# Mutational analysis of a minibinder against short chain dehydrogenase andC

Target, short chain dehydrogenase andC from Helotiales (possibly one domain of it): MSFSYHNSNTILPQRTIDPAGFGKVAIITGCASGVGLATTQLFLAHNYEVTGVDMHDIDYAKIDERDQGRFHFHKGDLVEPGECDEVVRICVAKYGRQKIDVLANIAGILDAYAAADVFTDREWERVLMVNLTVPTRMMRAVLPFMKANGGSIVNVASKAAVSGAAAGVAYTASKHGLVSAVFIKVM

Starting minibinder, 69 residues: MKPLSDETLEKMAKKLKDKGFDVEASNGDEPSLIIVDSSDPEKALLNVIEAIIKDTEPPGSLLIIEIIV

In the starting model, the binder's third strand (S61 to V69) paired through backbone hydrogen bonds with target residues G151 to K159. Its second helix lay against a largely hydrophobic surface that included target V35, L42, F43 and V154. All structures were predicted, and each effect was judged by a computed interface score, with no laboratory measurement.

Each candidate was made from the best design so far, called the reference, and compared with it. All mutations were in the binder.

## 1. S38A and E66F

S38, in the second strand, grazed target K159, while E66, in the third, hydrogen-bonded to target N155 and touched V179. The candidate was superior by the score and became the reference. A38 made no steady contact, and F66 lay against target N155, L178 and V179. An aromatic ring probably suited this largely nonpolar patch better than a carboxylate, although neither mutation was tested alone.

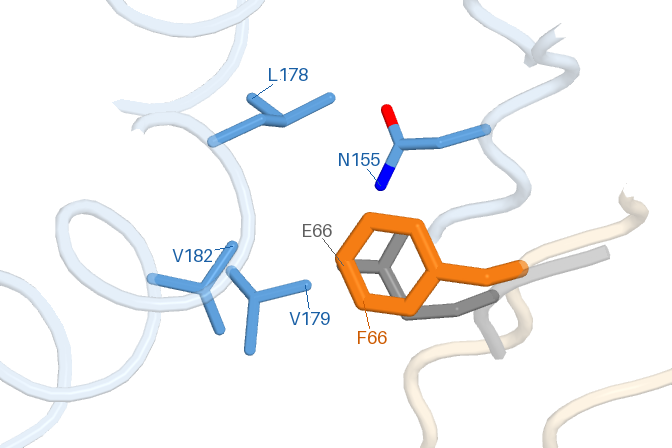
E66F is shown with the old side chain gray, the new one orange, and target N155, L178, V179 and V182 blue. Each close-up shows one of several predicted models, with close polar atoms joined by dashes; a bond that most other predictions lack is treated as absent in the text.

## 2. I52M and F66I

Helix residue I52 rested on target S152, and F66 on target N155, L178 and V179. Predicted affinity was lower. M52 additionally reached target F43, V102 and V154, but I66 touched only target V182. Losing the ring's contacts may have outweighed the methionine's reach.

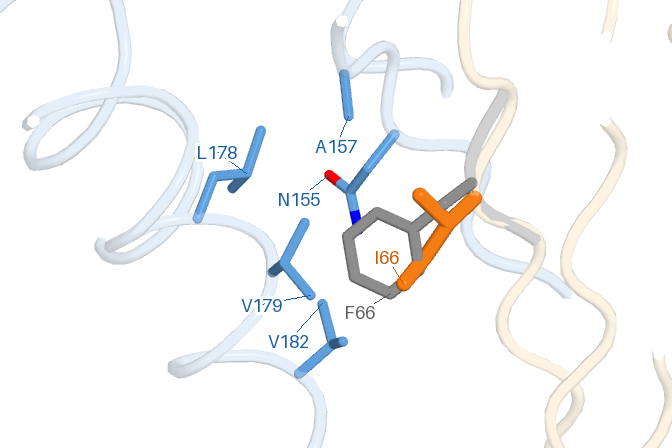
F66I is shown with target N155, L178, V179 and V182.

## 3. E42S, L62F and L63E

Helix residue E42 touched target V35. In the pairing strand, L62 touched target L143, and L63 made backbone bonds to target G151 and I153. The combination was predicted to be damaging. S42 only brushed target V35, F62 broadened its contacts, and E63 added a hydrogen bond to target S152. Partly burying a charge may have cost more than that bond returned.

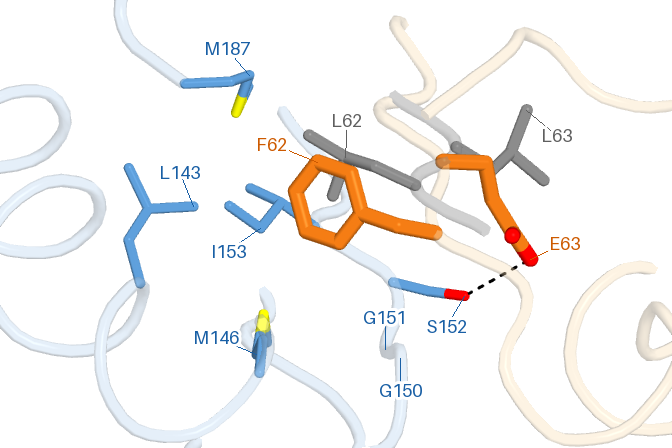
L62F and L63E appear beside target L143, M146, S152 and I153.

## 4. I49L and F66K

Helix residue I49 sat against target T39, L42 and F43, while F66 covered target N155, L178 and V179. Predicted affinity was far lower. L49 kept the same partners, whereas K66 retained only target V179. A charge on the nonpolar patch was the likelier cause.

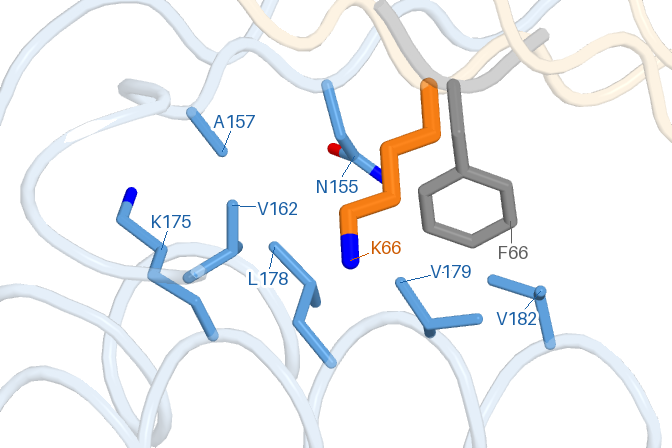
F66K is drawn among target N155, K175, L178 and V179.

## 5. L62P and F66N

Both mutations fell in the pairing strand, where L62 met target L143 and F66 met target N155, L178 and V179. This candidate was far inferior by the score. P62 touched target L143 and M146, and N66 hydrogen-bonded to target N155 but lost L178. The binder shifted, breaking the salt bridge from its D37 to target K159. Proline, which lacks an amide hydrogen and constrains the backbone, may have distorted the strand.

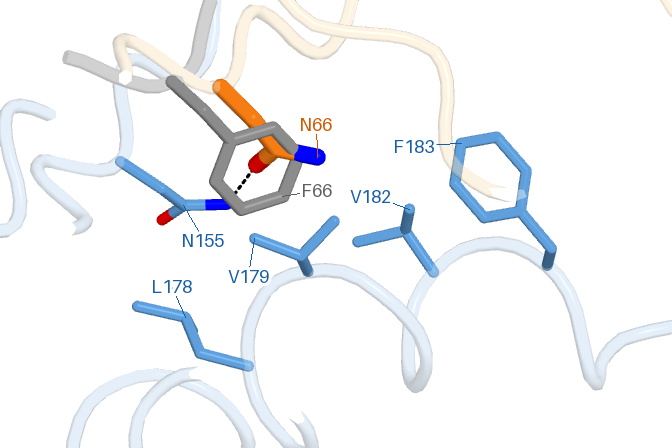
F66N is shown with target N155, L178, V179 and F183.

## 6. P59I and S61L

Loop residue P59 grazed target N149, and S61 began the strand with a backbone bond to target G151. The pair was predicted to be damaging. I59 had no stable contact and L61 kept the bond, but binder V69 lost its backbone bond to target A157. The altered loop may have disturbed pairing farther along.

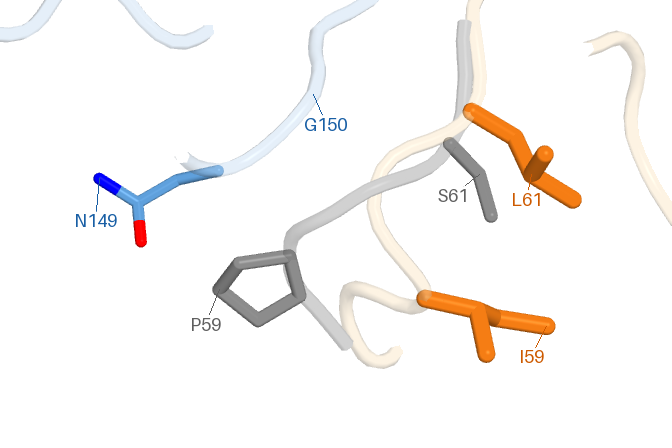
S61L and P59I appear near target N149 and G150.

## 7. E42L and F66N

E42 contacted target V35 from the helix, and F66 occupied the patch around target L178. The result was inferior by the score. Binder L42 reached target Y5 and A38, while N66 again bonded to target N155 and lost L178. A polar bond appeared to be a poor substitute for the ring's packing.

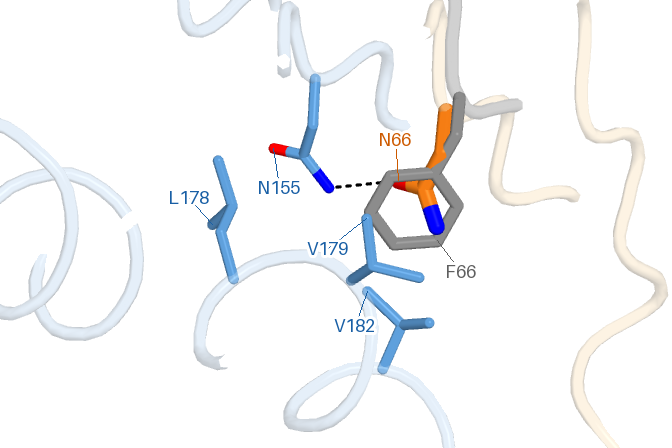
F66N is drawn with target N155, L178, V179 and V182.

## 8. E30M, I67L and I68P

Loop residue E30 brushed target V186. In the strand, I67 touched target V154 and V156 and made backbone bonds to N155 and A157, while I68 lay against target K159 and K175. The set was predicted to be severely damaging. The binder moved, L67 paired with target A157 and K159 instead, and M30 and P68 made only glancing contacts. A strand proline again plausibly upset the pairing.

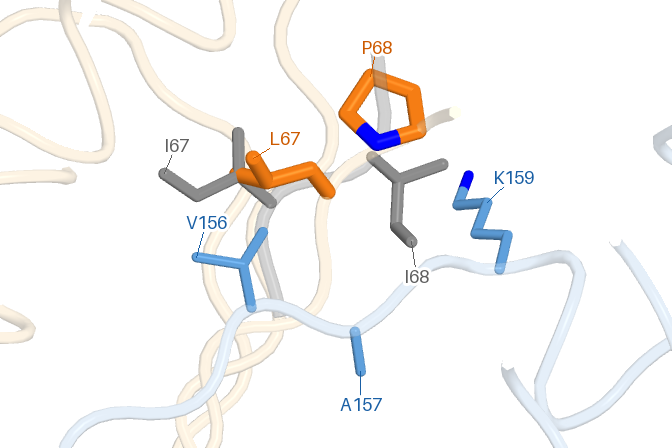
I67L and I68P are shown with target V156, A157 and K159, the old binder overlaid on the new pose.

## 9. I52F and G60R

I52 touched target S152, and loop residue G60 formed a backbone bond with target N149. Predicted affinity was much lower. F52 contacted target V102 and S152, but R60 lost the bond and merely skimmed target N149 and G150. Glycine may have permitted a backbone conformation unfavorable to other residues.

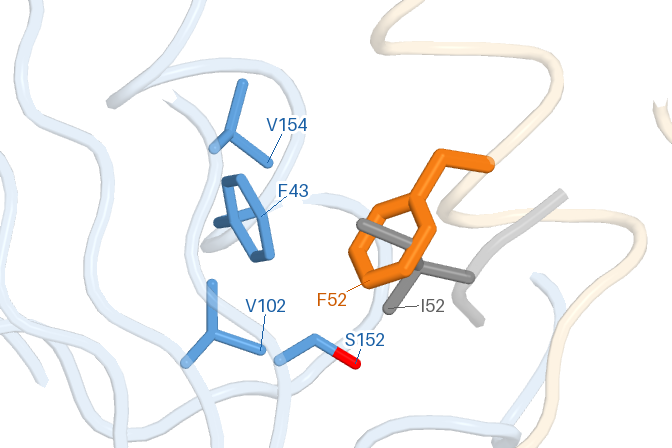
I52F appears with target F43, V102, S152 and V154.

## 10. P31D and I52F

Loop residue P31 rested on target V186, and I52 on target S152. The mutations were predicted to be tolerated, scoring about level with the reference, which was retained. D31 still touched target V186, F52 had no steady contact, and binder G60 switched its bond to target A148. This suggested that G60R had been the main liability in candidate 9.

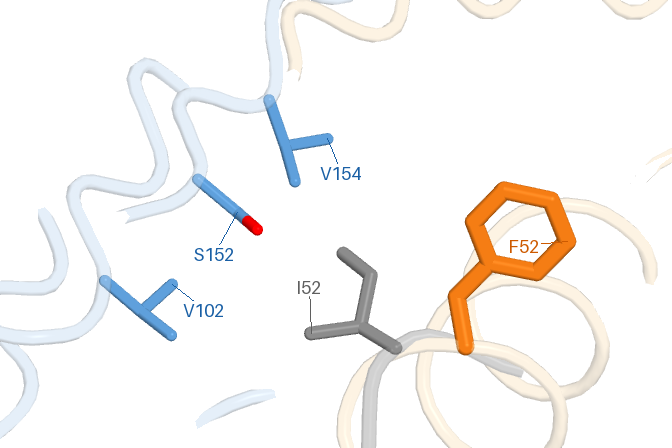
I52F is drawn near target V102, S152 and V154.

## 11. P31R and L62F

P31 contacted target V186 from its loop, and L62 contacted target L143 from the strand. Predicted affinity was higher, and both mutations were carried forward. R31 kept its partner, while F62 added target M146 and I153. Broader hydrophobic packing may have helped, but L62F had also appeared in the inferior candidate 3, and its effect was not separable from that of P31R.

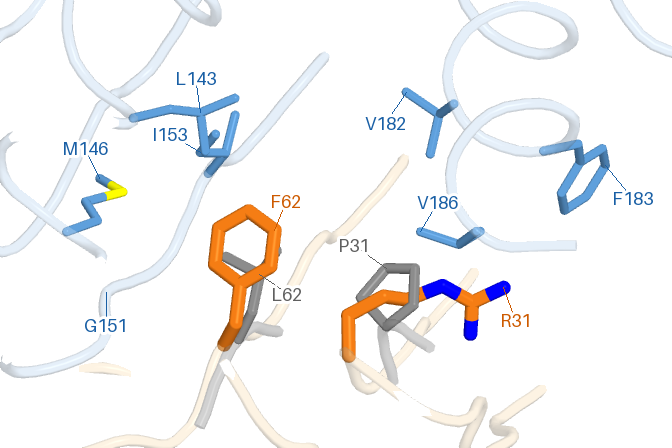
L62F and P31R are shown with target L143, M146, I153 and V186.

## 12. L33V, L45F and I65Q

Second-strand L33 touched target F183, helix residue L45 touched target V35 and I106, and I65 paired with the backbone of target I153 and N155. By the score, the candidate was far inferior. The binder shifted, V33 lost its contact, and F45 extended to target V154 and V156. Q65 hydrogen-bonded to target N155 but lost the backbone pairing. Crowding by the ring, or a polar residue in the strand, could have displaced the binder.

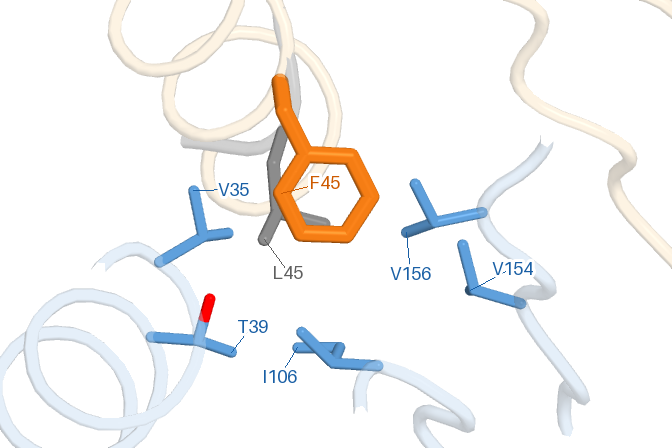
L45F appears among target V35, I106, V154 and V156.

## 13. I49V and I65Y

I49 lay on target T39, L42 and F43, and I65 paired with target I153 and N155. Predicted affinity was essentially unchanged, so the reference stood. V49 lost target T39, while Y65 preserved the pairing and added contact with target V154. The effects may have been small or offsetting.

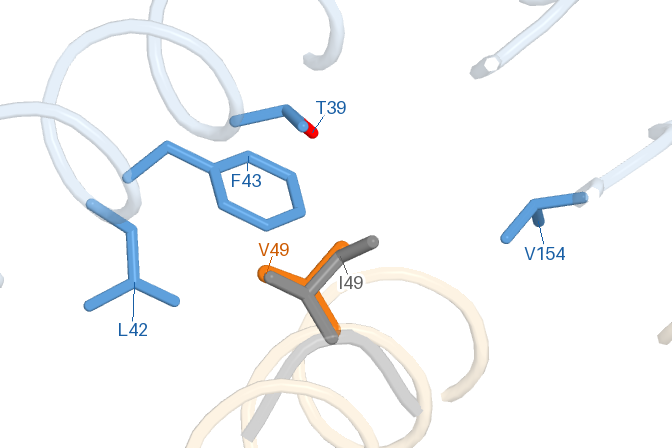
I49V is shown with target T39, L42, F43 and V154.

## 14. D37G, G60A and I65V

Second-strand D37 formed a salt bridge with target K159, G60 bonded to target N149, and I65 paired with target I153 and N155. Together, the mutations were predicted to be strongly damaging. V65 maintained the pairing, but G37 lost the salt bridge and A60 the backbone bond. Either loss could have been responsible, and the latter echoed candidate 9.

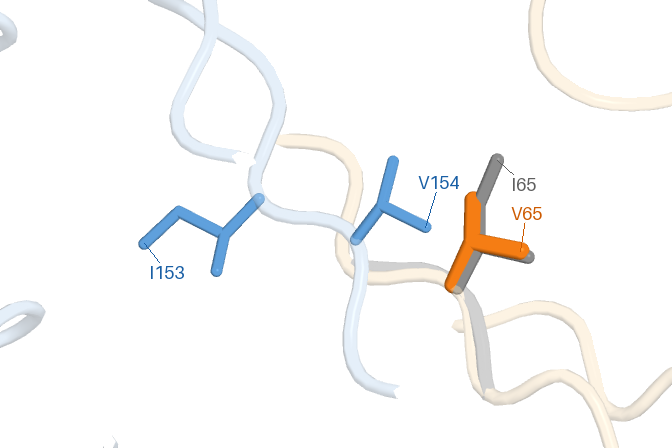
I65V is drawn beside target I153 and V154.

## 15. L45T, T56M and F62L

L45 touched target V35 and I106, loop residue T56 had no steady contact, and F62 covered target L143, M146 and I153. The combination was predicted to be advantageous and became the reference. T45 kept only target V35, L62 kept only target L143, and M56 grazed target K24, G151 and S152. These local contacts did not explain the gain. Elsewhere, binder M1, R31 and E42 picked up target M146, F183 and A38, respectively, perhaps reflecting a better overall fit.

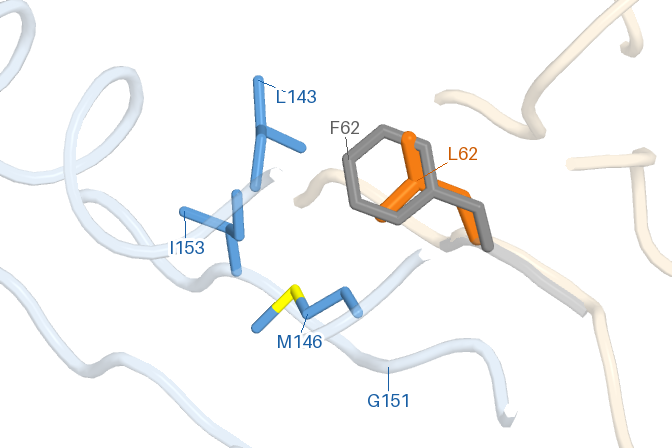
F62L appears with target L143, M146, G151 and I153.

## Final design

Candidate 15 was the best overall: MKPLSDETLEKMAKKLKDKGFDVEASNGDERSLIIVDASDPEKATLNVIEAIIKDMEPPGSLLIIFIIV

It carried P31R, S38A, L45T, T56M and E66F, with position 62 restored to leucine. It was far superior to the start by the score, and its interface was predicted with confidence.

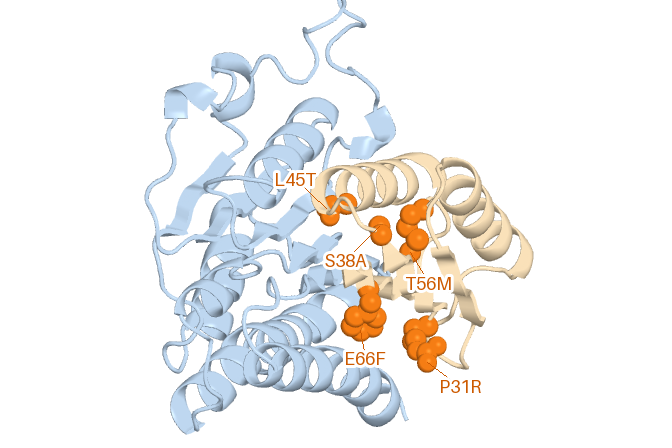
The final complex is shown with the target pale blue, the binder pale orange, and side chains that differ from the start as orange spheres.

## What the predictions favored

Because mutations always came in groups, preferences at single positions remained inferences. The predictions favored an intact strand at binder positions 61 to 69, paired with target G151 to K159 and preceded by glycine at 60. At position 66, they favored phenylalanine against target N155, L178 and V179 over charged, polar or smaller branched residues.

On the binder helix, aliphatic residues at 49 and 53 covered the surface around target F43, and a small threonine sufficed at 45. Binder position 62 accommodated leucine or phenylalanine, and 65 accommodated isoleucine or tyrosine. The best design also placed R31 and L33 against target F183 and retained D37, which could form a salt bridge with target K159.

The predictions disfavored candidates with proline in the pairing strand, a replacement for G60, glutamate at 63, or a bulky ring at 45 combined with glutamine at 65. Extra side-chain contacts did not compensate when the backbone pairing was disrupted.